# Shaping a minibinder against a bacterial glycosyl transferase

The target is a glycosyl transferase family 1 domain-containing protein from Pseudomonadota, and the sequence used here may be just one domain of it.

Target sequence: MVSTISPQMCAKLEEKGIASERIYEFRNWANINEVKPLAGVSSYREEWGIDRPHVAVYSGNIANKQGIGIVLEAARLLKHRKDLQFVVCGNGPNREKLVADSQGLDNIAFFDLQPRERLSDLLGMASVHLLPQIAGAADLVLPSKLTNMLASGRPVVATALEGTGLAAEVEGCGLVVPPEDAVQFAQAIEKLVDDDALRLRLGNAARDKAEKVWGKDKILQNFRQELAALLAR

The site joins a stretch of loop to a neighbouring helix, and the binder is a helical protein of 74 residues.

Starting binder: SRRRRRRIRRYARRLAASGDYEALAAALVRVIREKHPQFDLSEEQLREYEIVVDEFLHELTDEEIDRLIEAILQ

Predicted structure:
């Protein structure tokens, strides 16, 4: 059986002088059975009193001051948007400062890490997932939270430099803006809030990619083929 | 380091000789993980990789197992 990973990904890795067989050996995958597109309204909306129709969700570690700060700045820039709520879930050393810096904003709320068994419900609250990343992240670093975001069937707004592995994985499933550009970050969020057709199309593409590219069986099958290739050398 | 690799190689070959393929798979997956630190894998995902390696090892001759150990530790 021929191992399959997107042709674009293989070509990009080979372009950077990385043999495709080495990249196939050891990857994470999307947990498409534990995280599914939510069929109805997330129970978190009632639980947290979220009445606004659109929610931009960040969930993760609150230790990267530069990366999470752009979310706060986007909330400031979009304070006039009464149809949009920002939600930040997570723990970390910078949480208390971020909460303090948000005083005066009524469009952002902070919550603790949520139980794993509720992950699908949490991610299904998102109109848009937020994936801020600091410039200089390794091109081949693919965080597990991206695969969960894709599995939820909701589009991602990420910060990444063009040509990076992250930018390539978000393409067609969300929007990518330059790192540390709060204005473009806010504009990308607004674009997805305002364009229902685009938001749904990118979300559907995200779920499709999680199932077809990041599936457990394909990744493990490719790994097994790499073991056989090592042996044949 | 060379000493670390020699120690791991001896351990892996001892596990192979004794037929402890579950432990050998775990040792090999650990080495592969060290070569690919860029991927953030859960304990559950690591266990799935160990199962694949364990199953693969059962399909190999002793000579093939020795060659696989050497290729991974290279």
């Amino acid at each position: 059986m021929v191992s399959t990973i997107s042709p674009q990904m293989c070509a990009k890795l080979e372009e950077k002088g990385i043999a495709s067989e080495r990249i196939y050996e050891f990857r994470n995958w999307a947990n498409i059975n534990e995280v599914k597109p939510l069929a109805g309204v997330s129970s978190y909306r009632e639980e947290w009193g979220i009445d606004r129709p659109h929610v931009a969700v960040y969930s993760g570690n609150i230790a990267n001051k530069q990366g999470i700060g752009i979310v706060l700045e986007a909330a400031r820039l979009l304070k006039h948007r009464k149809d949009l709520q920002f939600v930040v879930c997570g723990n970390g050393p910078n949480r208390e400062k971020l909460v303090a810096d948000s005083q005066g904003l009524d469009n952002i709320a902070f919550f603790d890490l949520q139980p794993r068994e509720r992950l699908s419900d949490l991610l299904g609250m998102a109109s848009v997932h937020l994936l801020p990343q600091i410039a200089g992240a390794a091109d081949l670093v693919l965080p597990s939270k991206l695969t969960n975001m894709l599995a939820s069937g909701r589009p991602v707004v990420a910060t990444a430099l063009e040509g990076t592995g992250l930018a390539a994985e978000v393409e067609g499933c969300g929007l990518v803006v330059p790192p540390e550009d709060a204005v473009q970050f806010a504009q990308a969020i607004e674009k997805l809030v305002d364009d229902d057709a685009l938001r749904l199309r990118l979300g559907n593409a995200a779920r499709d990619k999680a199932e077809k590219v990041w599936g457990k069986d394909k990744i493990l099958q490719n790994f097994r083929q790499e073991l056989a290739a090592l042996l044949a050398r | 380091s060379r000493r670390r690799r020699r120690r791991i190689r001896r351990y892996a070959r001892r596990l192979a000789a004794s037929g402890d393929y579950e432990a050998l798979a775990a040792a090999l997956v650990r080495v592969i993980r060290e070569k690919h630190p860029q991927f953030d894998l859960s304990e559950e995902q690591l266990r799935e990789y160990e199962i694949v390696v364990d199953e693969f090892l059962h399909e190999l001759t002793d000579e093939e197992i020795d060659r696989l150990i050497e290729a991974i530790l290279q």

The target's loop presents F26, R27, N28 and W29, while its helix offers the hydrophobic L220, F223, L227, L230 and L231 alongside the charged K216 and R224. At the start, the binder's helix 2 and the loop after it gather around target F26, helix 3 spans both parts of the site, and helix 4 reaches target L230 and L231.

All structures and binding changes described here are computed, and none is measured. Each variant is made from, and compared with, the best design so far.

## The aromatic centre of the site

Y49->W with E55->K is predicted to diminish binding. Binder Y49, on helix 3, packs against target F26, W29, L220 and F223 and hydrogen-bonds to the backbone of R27. Tryptophan keeps only F26 and F223. Position 55 makes no steady contact in either form, which points to the missing tyrosine as the likelier cause.

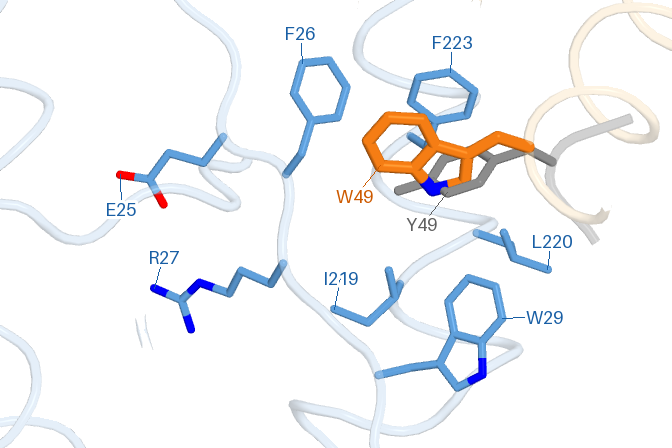
Y49->W near target F26, R27, W29 and F223, with the old side chain gray, the new one orange and the target's residues blue. Only one of the repeated predictions is pictured each time, with dashes for its possible hydrogen bonds; a bond that most other predictions lack is treated as absent in the text.

The pair Q38->H and Y49->Q is also expected to hurt. Glutamine at 49 touches only target F223 and loses the backbone hydrogen bond, so polarity alone seems a poor substitute for a ring tipped with a hydroxyl. In the binder's loop, histidine at 38 gives up a faint contact with target L140, V141 and L142.

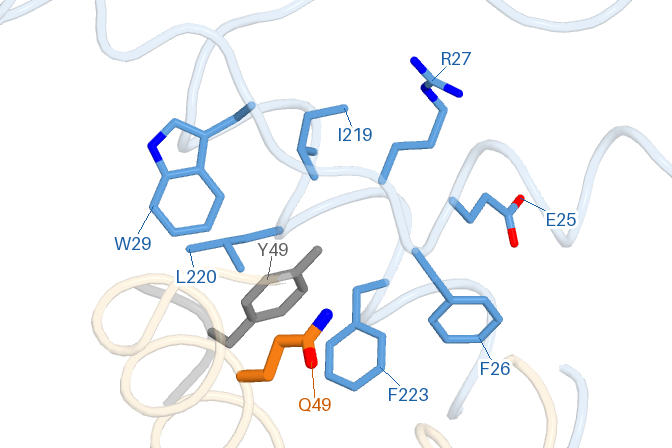
Y49->Q beside target F26, R27, W29, L220 and F223.

Combining F56->L with I72->F is predicted to diminish binding. Binder F56, further along helix 3, covers target R224, L227, A228 and L231, whereas the smaller leucine reaches only L227. The new phenylalanine on helix 4 also meets target L227, but the pose shifts and binder I32, R33 and H36 lose contacts at the aromatic centre.

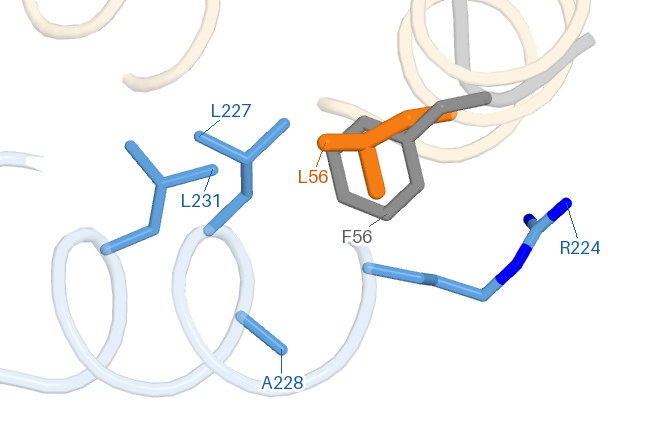
F56->L facing target R224, L227, A228 and L231.

I32->Q together with E55->L is expected to hurt badly. No reliable complex emerges, so the new contacts cannot be read. Binder I32, on helix 2, normally lies against target F26 and F223, and a polar amide plausibly suits those rings poorly, although the substitution at 55 may contribute.

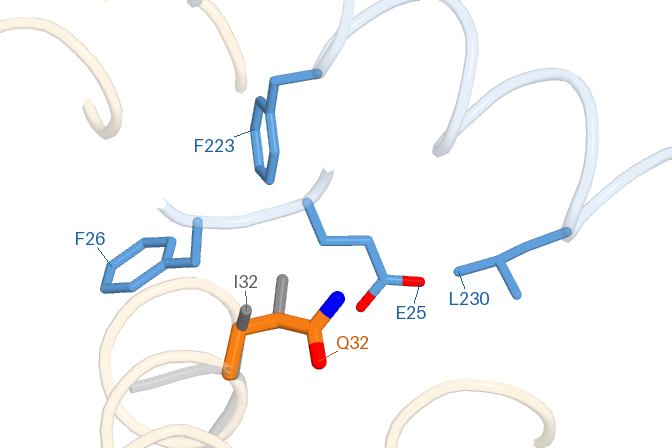
I32->Q, laid onto the earlier design's pose, near target F26 and F223.

## Around the aromatic centre

With V29->F and Q45->H, predicted binding is about the same. The larger residue at 29 on helix 2 adds target F223 to its F26 contact. Histidine at 45 on helix 3 hydrogen-bonds to target N28 in place of the W29 backbone. Binder R33 and F39 lose packing, so gains and losses may cancel. The starting design stays.

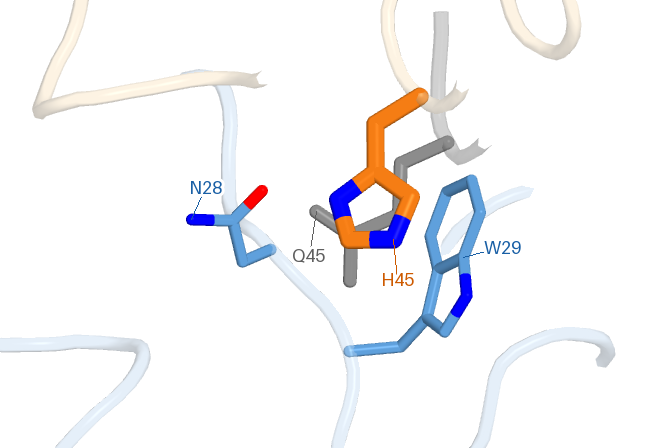
Q45->H next to target N28 and W29.

I32->L plus D40->S is expected to make little difference. Leucine preserves the hydrophobic contacts with target F26 and F223, and loop position 40 only grazes the target in either form.

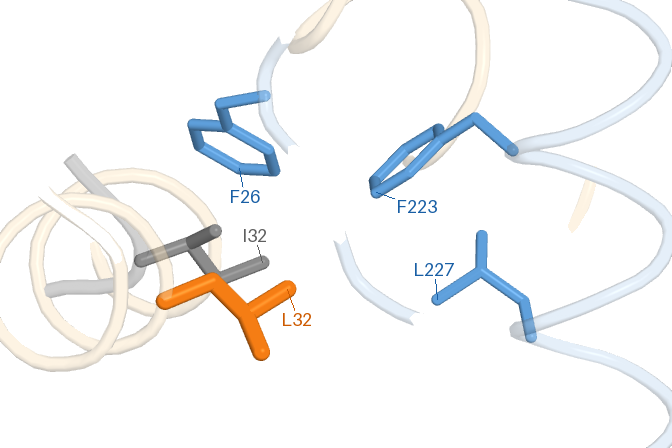
I32->L with target F26, F223 and L227.

Pairing E55->K with L60->A leaves predicted binding essentially unchanged. Position 55 again makes no steady contact despite the charge reversal. Alanine at 60, just past helix 3, no longer reaches target L231, suggesting that this peripheral contact is dispensable.

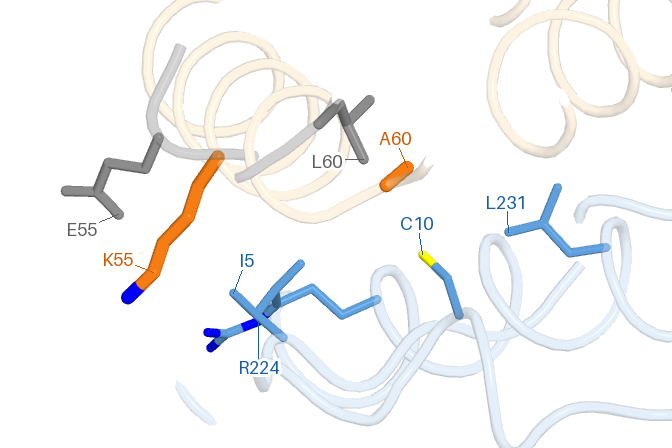
L60->A and E55->K, shown with target R224 and L231.

## The connecting loop and its neighbours

Q38->K with F39->Y is predicted to boost binding. Both lie in the loop between binder helices 2 and 3. Where glutamine hardly touched the target, lysine forms a salt bridge with target E25. Tyrosine keeps the packing on target F26 and R27, adds E25, N28 and W214, and hydrogen-bonds to E25. Both side chains complement an acidic neighbour, and neither can be credited alone. This variant becomes the best design so far.

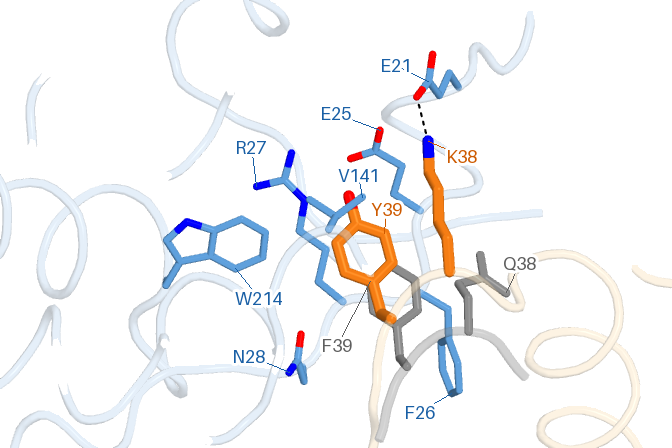
F39->Y and Q38->K among target E25, F26, R27, N28 and W214.

On this new background, I32->L alone is expected to be neutral. Leucine again packs against target F26 and F223, so either aliphatic shape appears acceptable. Isoleucine is retained.

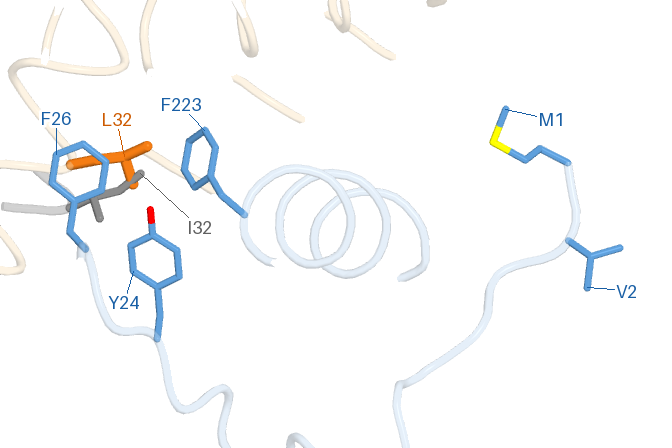
I32->L alongside target Y24, F26 and F223.

The single substitution F56->Q is predicted to diminish binding sharply, and it yields no trustworthy pose. The ring had covered a largely nonpolar patch on the target's helix. Together with the earlier leucine variant, this suggests that the position needs both breadth and hydrophobicity.

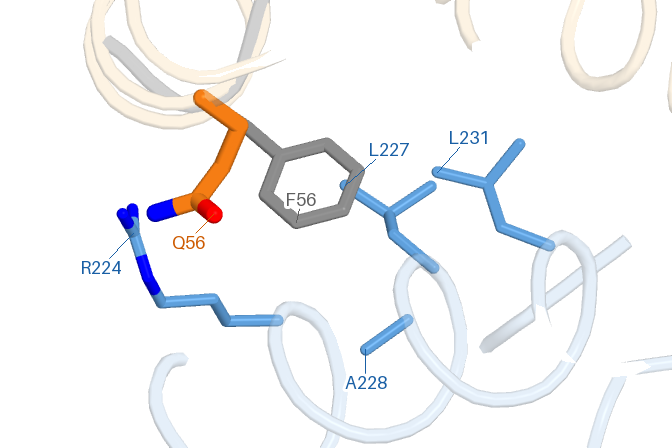
F56->Q, laid onto the earlier design's pose, opposite target R224, L227, A228 and L231.

L41->H is predicted to boost binding greatly. Leucine in this loop position only packs, against target F26, R27 and N28. Histidine still packs on F26 and N28 and adds a hydrogen bond to the F26 backbone. Nearby, binder D40 now hydrogen-bonds to target N28 and packs on L142, while binder Y39 reaches target P143. The bonds to target E25 and the contact with W214 disappear, so the benefit probably comes from reseating the whole loop. This variant is carried forward as the best design so far.

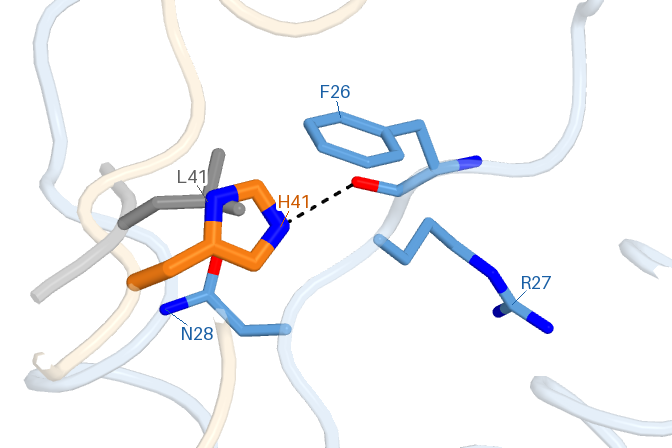
L41->H against target F26, R27 and N28.

Introducing D40->Y and I72->W is expected to hurt severely. Binder D40 now hydrogen-bonds to target N28 and S144 and packs on L142, but tyrosine keeps only the bond from its own backbone to N28. Tryptophan on helix 4 gains packing on target F223 and L227, yet the pose shifts and binder I32 loses F223. Both variants that enlarge position 72 move the binder, though neither isolates that substitution.

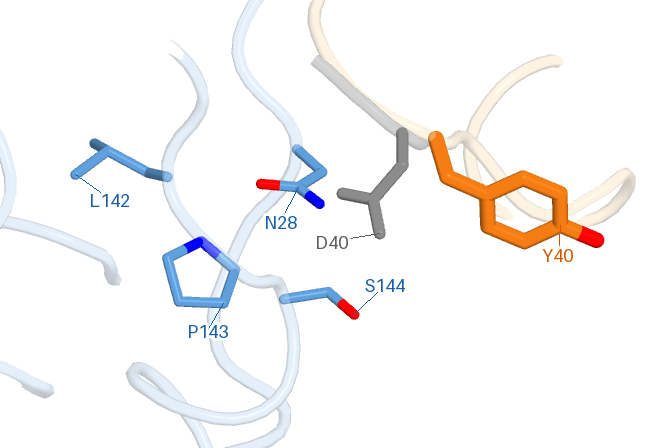
D40->Y near target N28, L142, P143 and S144.

A large drop in binding is predicted for Q45->I. Binder Q45 hydrogen-bonds to target N31 and the W29 backbone, and packs on W29. Isoleucine cannot make those bonds and instead touches target K216 in a shifted pose. Since histidine was tolerated in an earlier pair, hydrogen bonding is likely what this position needs.

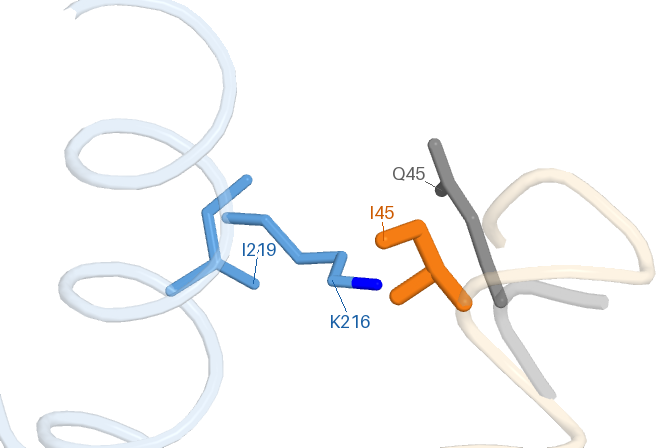
Q45->I near target K216 and I219, with the old binder laid onto the new pose.

H36->I with E48->V is expected to hurt greatly, leaving no dependable pose. Binder H36, in the loop, hydrogen-bonds to the backbone of target I23 and packs on F26. Binder E48, on helix 3, packs on target W29 and forms a salt bridge with K216. Aliphatic side chains can supply neither polar link, and either loss could be responsible.

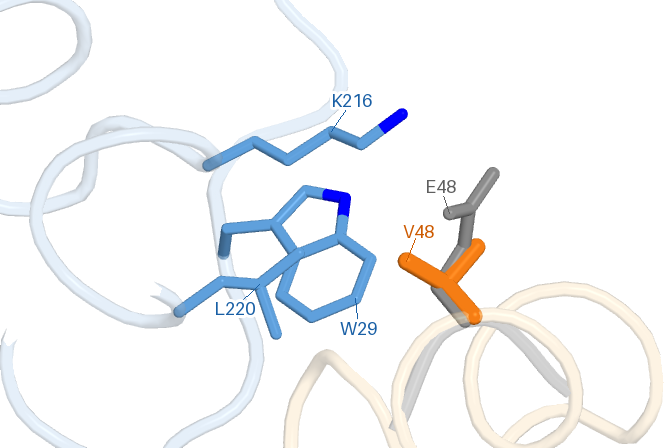
E48->V, laid onto the earlier design's pose, beside target W29, K216 and L220.

## The helical face and the rim

K38->V and V53->T together are predicted to diminish binding markedly. Lysine at 38 now only brushes target P143, and valine there packs on V141. On helix 3, threonine loosens the contact of position 53 with target F223, and binder V52 loses that ring too. A hydroxyl may be unwelcome on this hydrophobic face, but the pair is not separated.

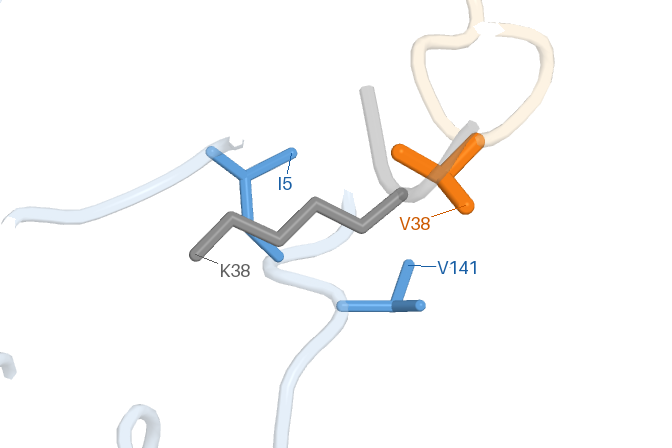
K38->V with target I5 and V141.

The variant carrying K38->M and Y49->L is expected to hurt substantially. Methionine packs on target L140 and V141. Leucine keeps the packing partners of Y49 but cannot bond to the target's R27 backbone, and binder Y39 and D40 lose packing. Every replacement for Y49 forfeits that bond, which implicates the hydroxyl, although each comes with a second substitution.

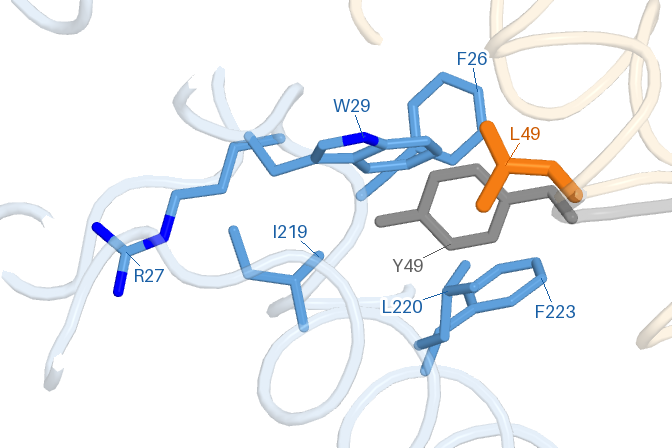
Y49->L among target F26, R27, W29, L220 and F223.

For L46->E with L68->I, the prediction is much diminished binding. Glutamate on helix 3 loses a marginal contact with target F26, while isoleucine on helix 4 packs more closely on target L230 and L231. These small changes do not explain the outcome. Binder Y39 and D40 also lose contacts, perhaps because a charge at 46 disturbs the binder's own packing.

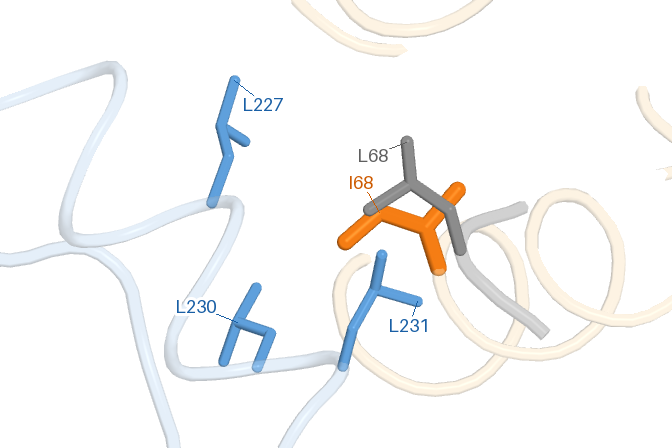
L68->I facing target L227, L230 and L231.

K35->A with E64->K is expected neither to help nor to hurt appreciably. Alanine on helix 2 meets target S20 and E21, where lysine had no steady contact, and lysine on helix 4 loosens the contact of position 64 with target L231. Both positions seem tolerant, and neither substitution is kept.

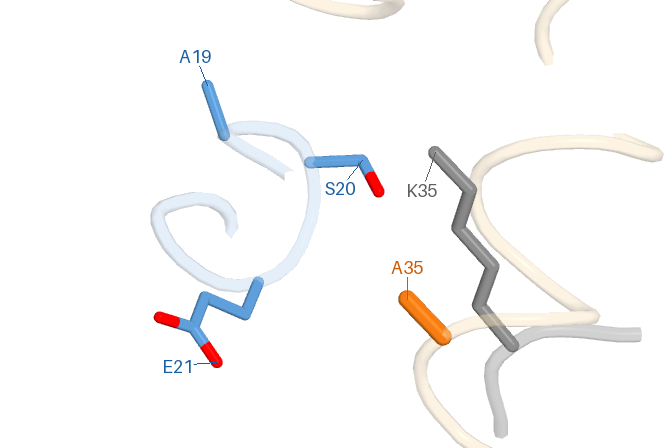
K35->A near target A19, S20 and E21.

## What the target asks of a binder

The best design overall carries Q38->K, F39->Y and L41->H. It has a confidently modelled interface and is predicted to bind far better than the start.

Final binder: SRRRRRRIRRYARRLAASGDYEALAAALVRVIREKHPKYDHSEEQLREYEIVVDEFLHELTDEEIDRLIEAILQ

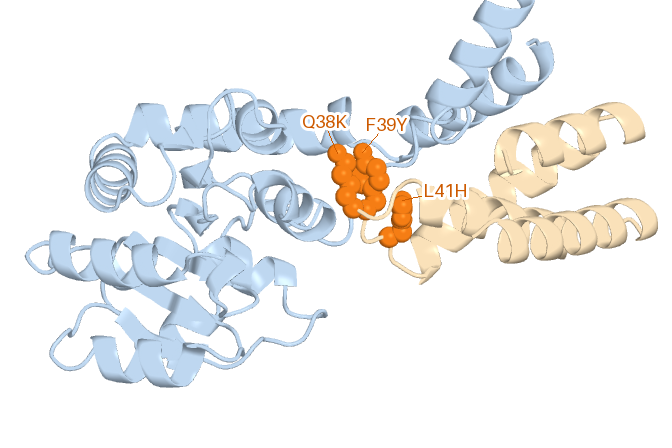
The whole final complex, with the target pale blue, the binder pale orange and the side chains that differ from the start as orange spheres.

The predictions favor a hydrophobic face over the target's aromatic centre and helix: isoleucine or leucine at binder position 32, valine at 53, and a broad phenylalanine at 56. Tyrosine suits position 49, where it both packs and bonds to the target's backbone.

Along the target's loop, they favor side chains that hydrogen-bond as they pack. The clearest evidence is for H41 and Q45, with support from paired substitutions for H36, D40 and the charged E48. K38 and Y39 are expected to help as a pair, although their original bonds to target E25 do not persist.

Binder positions 35, 55, 60 and 64 appear permissive. The predictions argue against adding polarity to the hydrophobic face or trading the hydrogen-bonding residues for nonpolar or bulky ones, and more tentatively against a charge at 46 or a large ring at 72.